The target is the Mut7-C RNAse domain-containing protein, and the binder is a nanobody of 122 residues.

Target sequence: MGNQAKFIADGMLGKIARWLRLMGYDVEYSKDISDNHLIDRARSSNRVLLTKDFELYRRARLKGVQAVYLRGSCLEEDLAQLARLNYITLKVDLKRTRCPLCNGSLREIGRFEAAKYVSPEIVEVHERFWICSKCGKVYWIGKHWISIQERLHEARKLLSSSNSR

Starting binder sequence, the first parent sequence: QVQLVETGGGLVQAGGSLRLSCAASGNTSGIQLMGWYRQAPGKQRELVAAIATVGSTNYADSVQGRFTISRDNAKNAVYLQMNSLTPEDTAVYFCNAFKGSGSFLGPTYDYWGQGTQVTVSS

In silico complex, binder last:
Amino acid sequence: MGNQAKFIADGMLGKIARWLRLMGYDVEYSKDISDNHLIDRARSSNRVLLTKDFELYRRARLKGVQAVYLRGSCLEEDLAQLARLNYITLKVDLKRTRCPLCNGSLREIGRFEAAKYVSPEIVEVHERFWICSKCGKVYWIGKHWISIQERLHEARKLLSSSNSR
Amino acid sequence: QVQLVETGGGLVQAGGSLRLSCAASGNTSGIQLMGWYRQAPGKQRELVAAIATVGSTNYADSVQGRFTISRDNAKNAVYLQMNSLTPEDTAVYFCNAFKGSGSFLGPTYDYWGQGTQVTVSS
Repeated sequence: MGNQAKFIADGMLGKIARWLRLMGYDVEYSKDISDNHLIDRARSSNRVLLTKDFELYRRARLKGVQAVYLRGSCLEEDLAQLARLNYITLKVDLKRTRCPLCNGSLREIGRFEAAKYVSPEIVEVHERFWICSKCGKVYWIGKHWISIQERLHEARKLLSSSNSR
Repeated sequence: QVQLVETGGGLVQAGGSLRLSCAASGNTSGIQLMGWYRQAPGKQRELVAAIATVGSTNYADSVQGRFTISRDNAKNAVYLQMNSLTPEDTAVYFCNAFKGSGSFLGPTYDYWGQGTQVTVSS
């Protein structure tokens, strides 16, 4: 595929960062990073700065950094805004998903390999697992997956509504 | 709750070795990973090494080949053998235990020790 945007999220956007990583996007996030370091990092790494702080947004723009001032009252509205601006596509492809916790790449593993990391109770119930190459955390599809799909569906509905503009 | 107690830090000359220990107590069921992070003054806390309950290991590039993580299942303890130390390894080293549901975007819990100072003099 072609190039896709990379992001850096301000410290208040941990949830957005995890969702974007699930959706396959490279997102830097640190809870305790200062505004000046955010702007400098965004510039040096050619990342789009995401923030809900309008003053940070203005300062980033003045320094030539691509930035998005997120205006949503909920996750779905923020995701729809990013999609409307053509920064993201509202889908999850688990072959492209990044580790939601550390931004590392994921590798799919089977039950036999997963048994080296997770308890027998989990291995008995689930067939597909993913392991992060950077932090070693293991994931599977659980009950939260239905909620994830519902929220992405709502974001897509919001995107469709606003496209009549 | 999981409580983690680190021991084994100290002052060592460059080229030397140290062995860190961490014992976990409390509600230890469901721990996926234990490991070590470090934080130098003015820097972000970074992963050093992690070990899964069943023994698989992961290392930061900066310590690969020099550090070895191991565990003692009977004691719920993990160890970090640090060889060929340099002044750049100077940091507070924190033991970490991770309990996750493993579900994408599901709840996760990290537990931290209070840290042990490692100082490597040139």

No experiment stands behind this page: the structures and the effects on binding are all computational predictions. Residues are numbered sequentially along each chain.

## Trial 1: L33V

Modelled in complex with the target, the L33V variant is seemingly a weaker binder than the parent sequence, which stays in place. Leu33 sits in CDR1 and rests against Lys137 of the target. Val33 has no reliably predicted position. Valine is shorter, so it may cover less of the lysine's hydrocarbon chain.

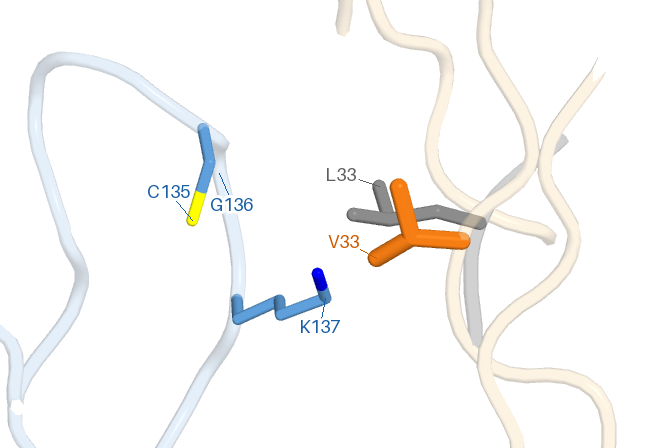
Close-up of L33V, with the old side chain in gray, the new one in orange and target residues Cys135, Gly136 and Lys137 in blue. Here and below, any dashes link polar atoms that lie close in one sampled model; the text goes by what most predictions agree on, which may be fewer bonds.

## Trial 2: S101Y

With S101Y, the predicted affinity of the binder for the target stays about where it was, and the parent sequence is kept. Ser101, in CDR3, only grazes the target's Trp140, and Tyr101 does little more. Around it, the binder's Ser103 gains a side-chain hydrogen bond to the backbone of Gly142, while Phe104 gains contact with Ile141 and loses Trp140. These small exchanges may roughly cancel.

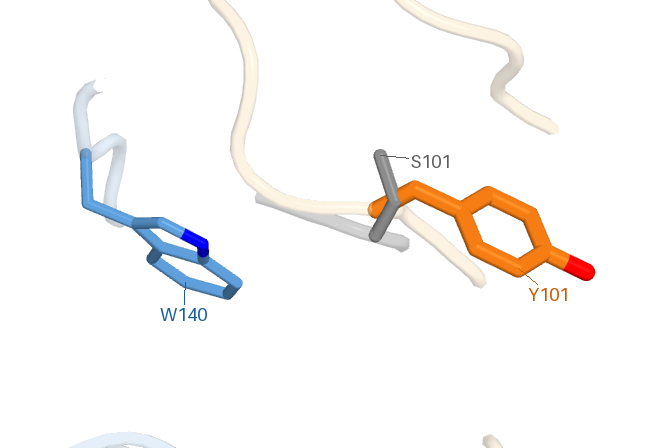
Close-up of S101Y beside the target's Trp140.

## Trial 3: S101N

Status of S101N: predicted affinity is retained, about level with the parent sequence, which does not change. At this same CDR3 position, the light touch of Ser101 on the target's Trp140 becomes a hydrogen bond from the backbone of Asn101 to that tryptophan. The asparagine side chain itself adds no listed contact, which may be why so little changes.

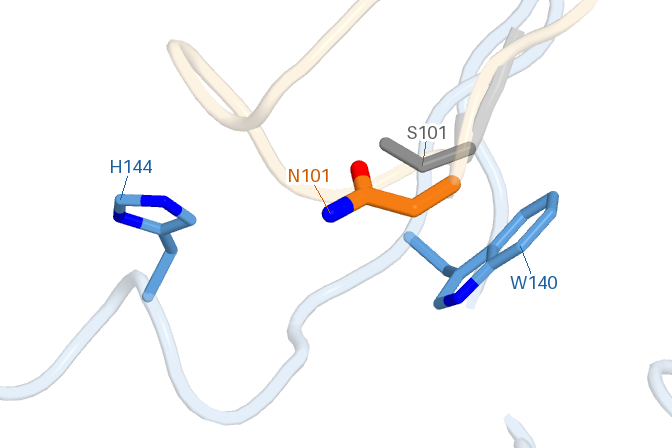
Close-up of S101N, with the target's Trp140 and His144.

## Trial 4: F104H

F104H in the binder is predicted to weaken binding to the target, so the parent sequence stands. Phe104, in CDR3, is buried among the target's Leu22, Leu94, Thr97, Pro100, Leu106, Trp130, Tyr139, Trp140 and Trp145. His104 cannot be placed with confidence. Histidine is also aromatic, but it is smaller and more polar, which probably suits these mostly greasy surroundings less well.

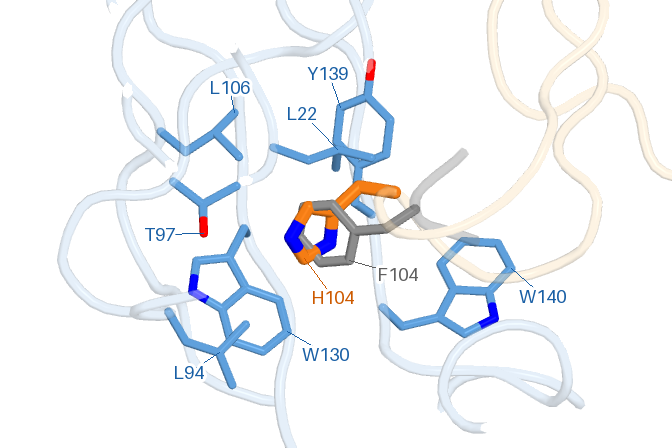
Close-up of F104H, with target residues Leu22, Leu94, Thr97, Leu106, Trp130, Tyr139 and Trp140.

## Trial 5: G102Y

The G102Y variant, modelled on the target, seems to bind less well than the parent sequence, which is retained. Gly102 lies in CDR3, where its backbone hydrogen-bonds to the backbone of the target's Trp140. Tyr102 has no dependable position in the model. Glycine has no side chain, so a likely reason is that the bulk of tyrosine is hard to fit this close to the target.

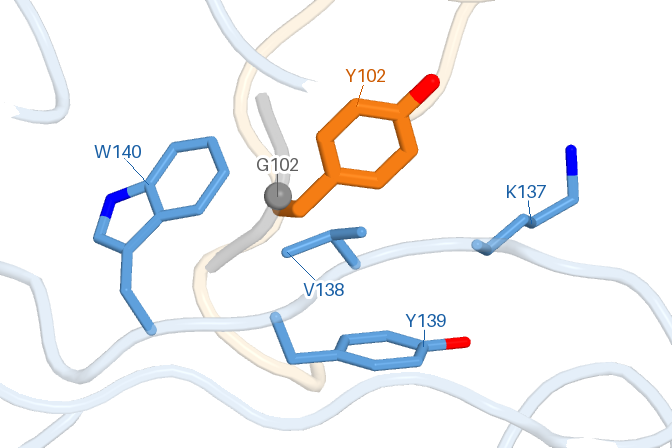
Close-up of G102Y, with target residues Lys137, Val138, Tyr139 and Trp140.

## Trial 6: S56V

With S56V, predicted affinity is about the same as before, and the parent sequence remains. Ser56, in CDR2, lies against the target's Tyr117. Val56 keeps that contact and also reaches Lys116. The valine is more greasy, but the extra contact brings no clear predicted gain, and the contacts do not say why.

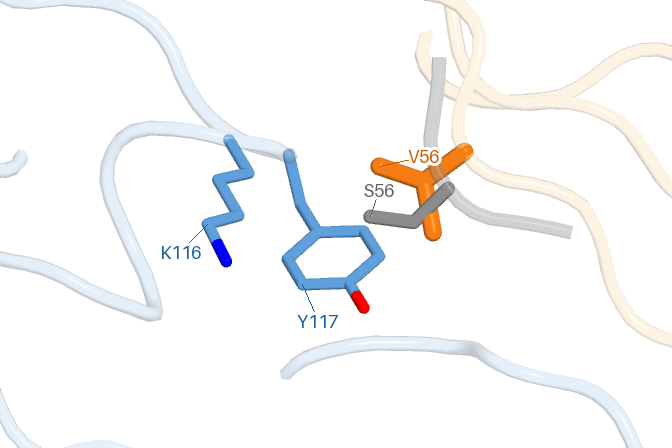
Close-up of S56V, with the target's Lys116 and Tyr117.

## Trial 7: Q32F

Status of Q32F: predicted affinity is far better than that of the parent sequence, and the variant becomes the new parent. Gln32, in CDR1, only brushes the target's Lys137, Val138 and Trp140. Phe32 packs against Leu101, Cys135, Gly136 and Lys137, and the whole binder settles into a shifted pose.

Other binder contacts move with it. The Ser29 side chain gains a hydrogen bond to the backbone of Ser119, Thr53 meets Tyr117, and Val54 exchanges Lys116 for Ile131. Leu33 and Phe98 both lose Lys137. The large aromatic ring probably buries more surface than glutamine did, although the shift makes its own share hard to separate.

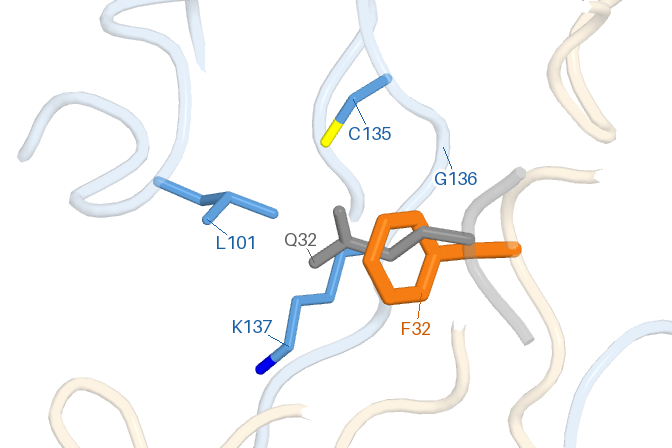
Close-up of Q32F, with the old binder laid onto the new pose and target residues Leu101, Cys135, Gly136 and Lys137.

## Trial 8: G30N

G30N in the binder is predicted to strengthen binding to the target, and it is carried forward into the parent sequence. Residue 30 is in CDR1, and its backbone pairs with the backbone of the target's Tyr117 before and after the change. Asn30 adds a side chain that packs on Val118 and Val138 and hydrogen-bonds to the backbone of Val138. The neighboring Ser29 also comes to rest on Val118. The gain plausibly comes from adding a polar side chain where glycine offers none.

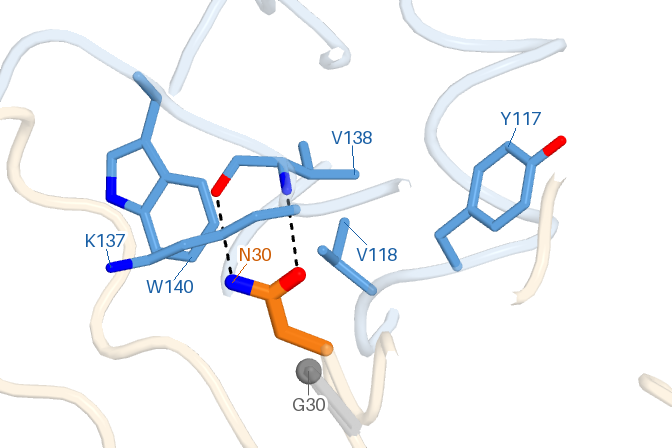
Close-up of G30N, with target residues Tyr117, Val118, Lys137, Val138 and Trp140.

## Trial 9: F32W

The F32W variant, modelled in complex with the target, appears to be a weaker binder, and the parent sequence keeps Phe32. In CDR1, Trp32 still packs on the target's Leu101, Cys135 and Lys137 but no longer on Gly136. The binder's Thr53 gains a side-chain hydrogen bond to the backbone of Gly136, while Asn30 loses its packing on Val138. Tryptophan is larger than phenylalanine, and the extra size may disturb its neighbors.

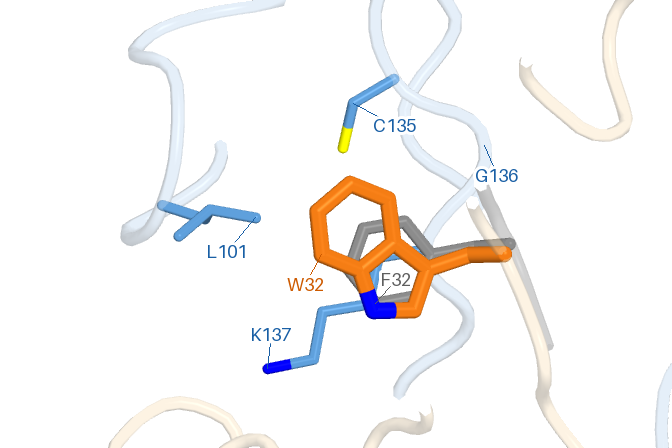
Close-up of F32W, with target residues Leu101, Cys135, Gly136 and Lys137.

## Trial 10: G106W

With G106W, the predicted affinity of the binder for the target falls a long way, so the parent sequence stays. Gly106, in CDR3, makes only slight contact with the target's Lys137. Trp106 packs on His144 instead, and the binder's Phe104 gains contact with Pro100. The listed contacts therefore increase and do not explain the loss. Strain from placing so large a side chain at a glycine is one possibility.

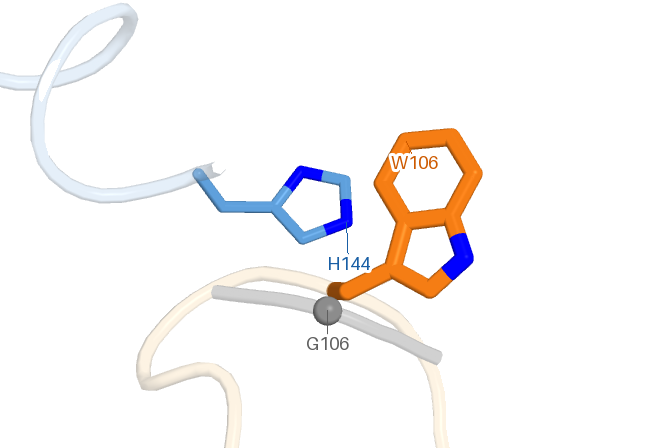
Close-up of G106W beside the target's His144.

## Trial 11: A52T

Status of A52T: predicted affinity improves over the parent sequence, and Thr52 is carried forward. Residue 52 is in CDR2 and packs on the target's Cys135 both before and after, so the contacts alone do not account for the gain. Threonine is somewhat larger than alanine and has a hydroxyl group, and that polarity may suit this spot.

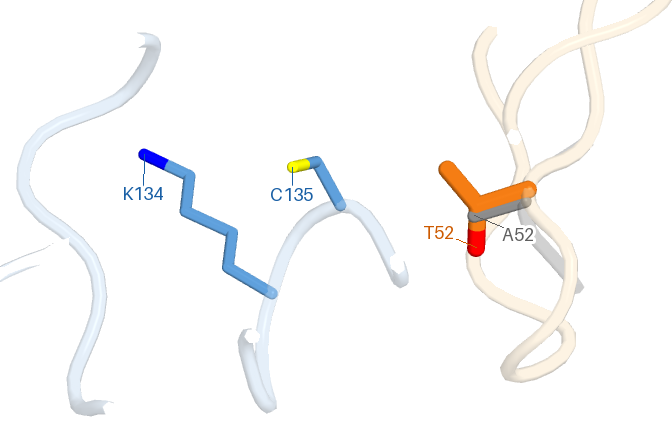
Close-up of A52T, with the target's Lys134 and Cys135.

## Trial 12: S101Y

S101Y, now made in the current parent sequence, is predicted to weaken binding to the target and is not kept. Here Ser101 of CDR3 just touches the target's Lys137 and Trp140. Tyr101 makes a hydrogen bond to Lys137 through its backbone, but its large side chain has no listed contact of its own. The same substitution was neutral in the earlier pose, so its effect seems to depend on the surroundings.

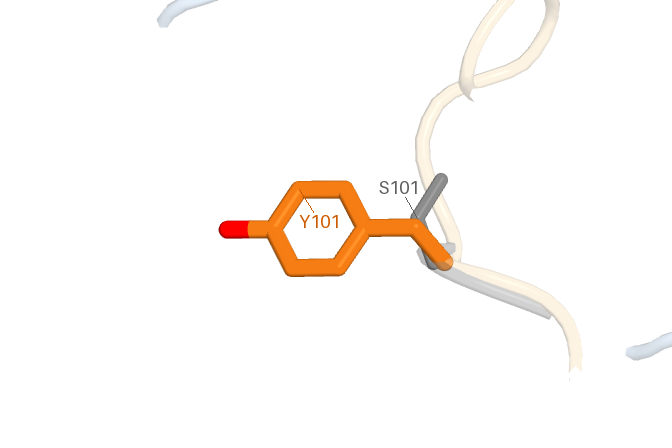
Close-up of S101Y in the current parent sequence, where no target residue is close enough to be drawn.

## Trial 13: S29F

The S29F variant, modelled with the target, is seemingly a much weaker binder, and the parent sequence is unchanged. Ser29, in CDR1, packs on the target's Val118 and Ser119, and its side chain hydrogen-bonds to the backbone of Ser119. Phe29 keeps no steady contact with the target, and the pose shifts.

Asn30 loses both of its hydrogen bonds, to Tyr117 and Val138, along with its packing on Val138. New contacts from Thr52 to Tyr117 and from Phe98 to Leu101 and Lys137 do not make up for this in the prediction. Phenylalanine is bulky and cannot replace serine's hydrogen bond, which fits the loss.

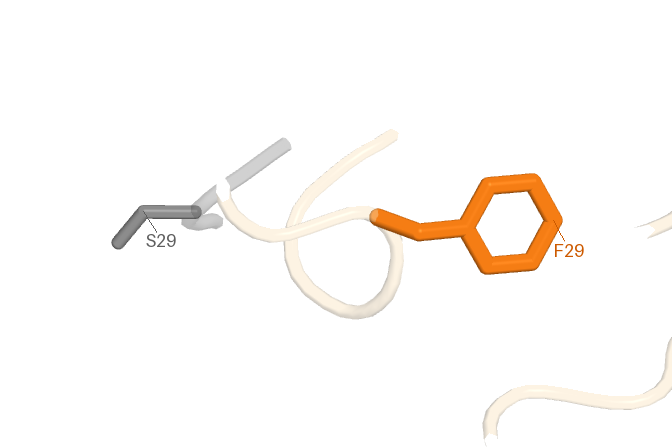
Close-up of S29F, with the old binder laid onto the new pose and no target residue close enough to be drawn.

## Trial 14: F32L

With F32L, predicted affinity drops sharply, and the parent sequence is kept. Phe32 of CDR1 packs on the target's Leu101, Cys135 and Lys137, whereas Leu32 has no trustworthy position. Leucine is greasy too, but it is smaller and lacks an aromatic ring, so it probably fills this site poorly.

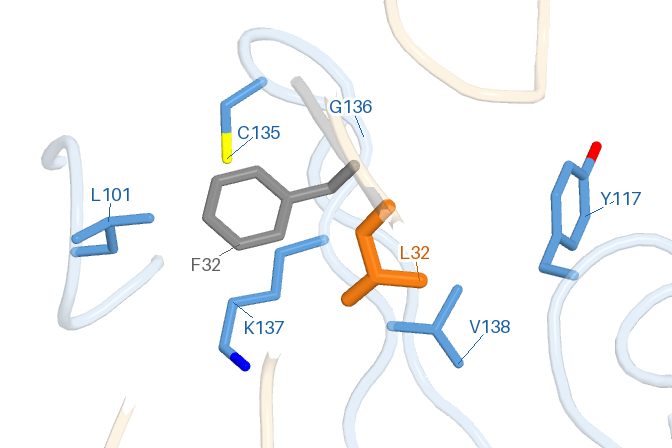
Close-up of F32L, with target residues Leu101, Tyr117, Cys135, Gly136, Lys137 and Val138.

## Trial 15: S29A

Status of S29A: predicted affinity is lower than that of the parent sequence, which stays. In CDR1, Ala29 still packs on the target's Ser119 but loses Val118 and the hydrogen bond to the backbone of Ser119. The neighboring Asn30 also loses its packing on Val138. Alanine has no hydroxyl group, so the missing hydrogen bond is a likely part of the cost.

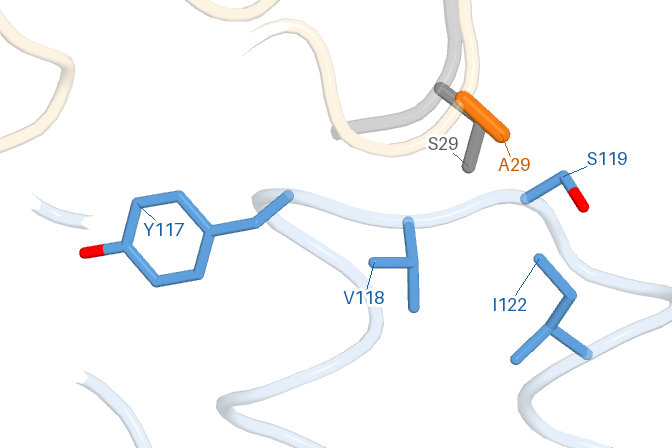
Close-up of S29A, with target residues Tyr117, Val118, Ser119 and Ile122.

## Trial 16: T52I

T52I in the binder is predicted to weaken binding to the target by a large margin, and the parent sequence keeps Thr52. In CDR2, Ile52 packs on the target's Cys135 just as threonine does, so the contacts leave the drop unexplained. Isoleucine is greasier and has no hydroxyl group, which may matter here.

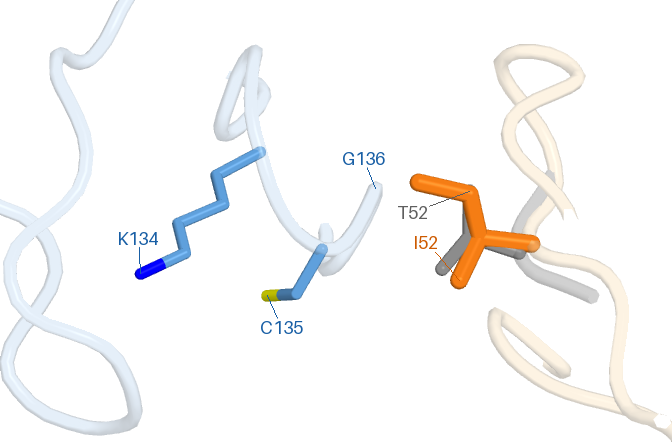
Close-up of T52I, with target residues Lys134, Cys135 and Gly136.

## Trial 17: L105M

The L105M variant, modelled in complex with the target, seems about equal to the parent sequence, which is retained. Leu105, in CDR3, packs on the target's Arg18, Trp19, Leu22, Pro100 and Ile148, and Met105 touches the same five residues. The two side chains are both nonpolar and similar in size, which fits the even result.

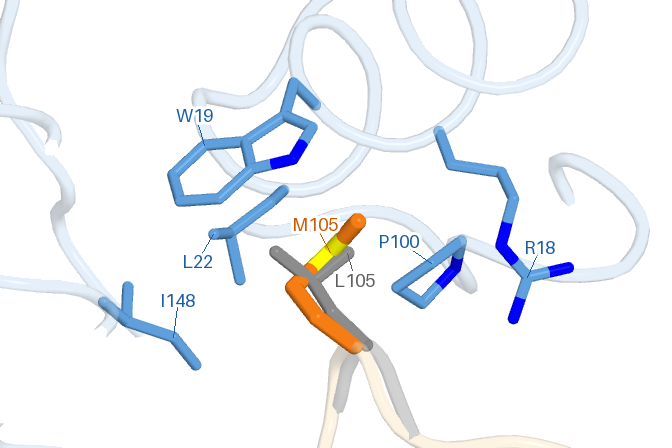
Close-up of L105M, with target residues Arg18, Trp19, Leu22, Pro100 and Ile148.

## The best design

The best design carries Q32F, G30N and A52T, and is predicted to bind far better than the starting sequence.

Final binder sequence: QVQLVETGGGLVQAGGSLRLSCAASGNTSNIFLMGWYRQAPGKQRELVAAITTVGSTNYADSVQGRFTISRDNAKNAVYLQMNSLTPEDTAVYFCNAFKGSGSFLGPTYDYWGQGTQVTVSS

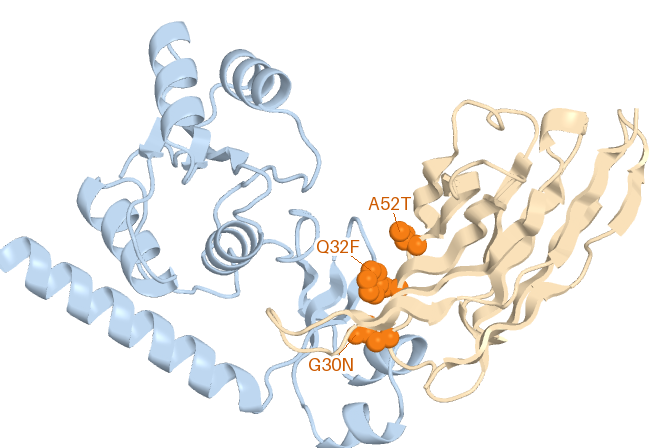
The whole final complex, with the target in pale blue, the binder in pale orange and the side chains that differ from the start as orange spheres.

## What this target wants from a binder

The predictions favor a greasy CDR3 tip. Phe104 fills a mostly nonpolar pocket around Leu22, Leu106, Trp130 and Trp145, where histidine fares worse. Beside it, residue 105 needs a nonpolar side chain, and leucine and methionine do equally well.

In CDR1, position 32 favors phenylalanine against Leu101, Cys135 and Lys137, over glutamine, leucine and tryptophan. Positions 29 and 30 favor small or medium polar side chains, serine and asparagine, that hydrogen-bond to the backbone of Ser119 and Val138. In CDR2, position 52 favors threonine over alanine or isoleucine beside Cys135, for reasons the contacts do not settle.

The predictions advise against bulk at Gly102, Gly106 and Ser29. Tyrosine at 101 is neutral in the first pose and harmful in the later one. The results for L33V, S56V and S101N also come from before the pose shift, so they may not carry over to the final design.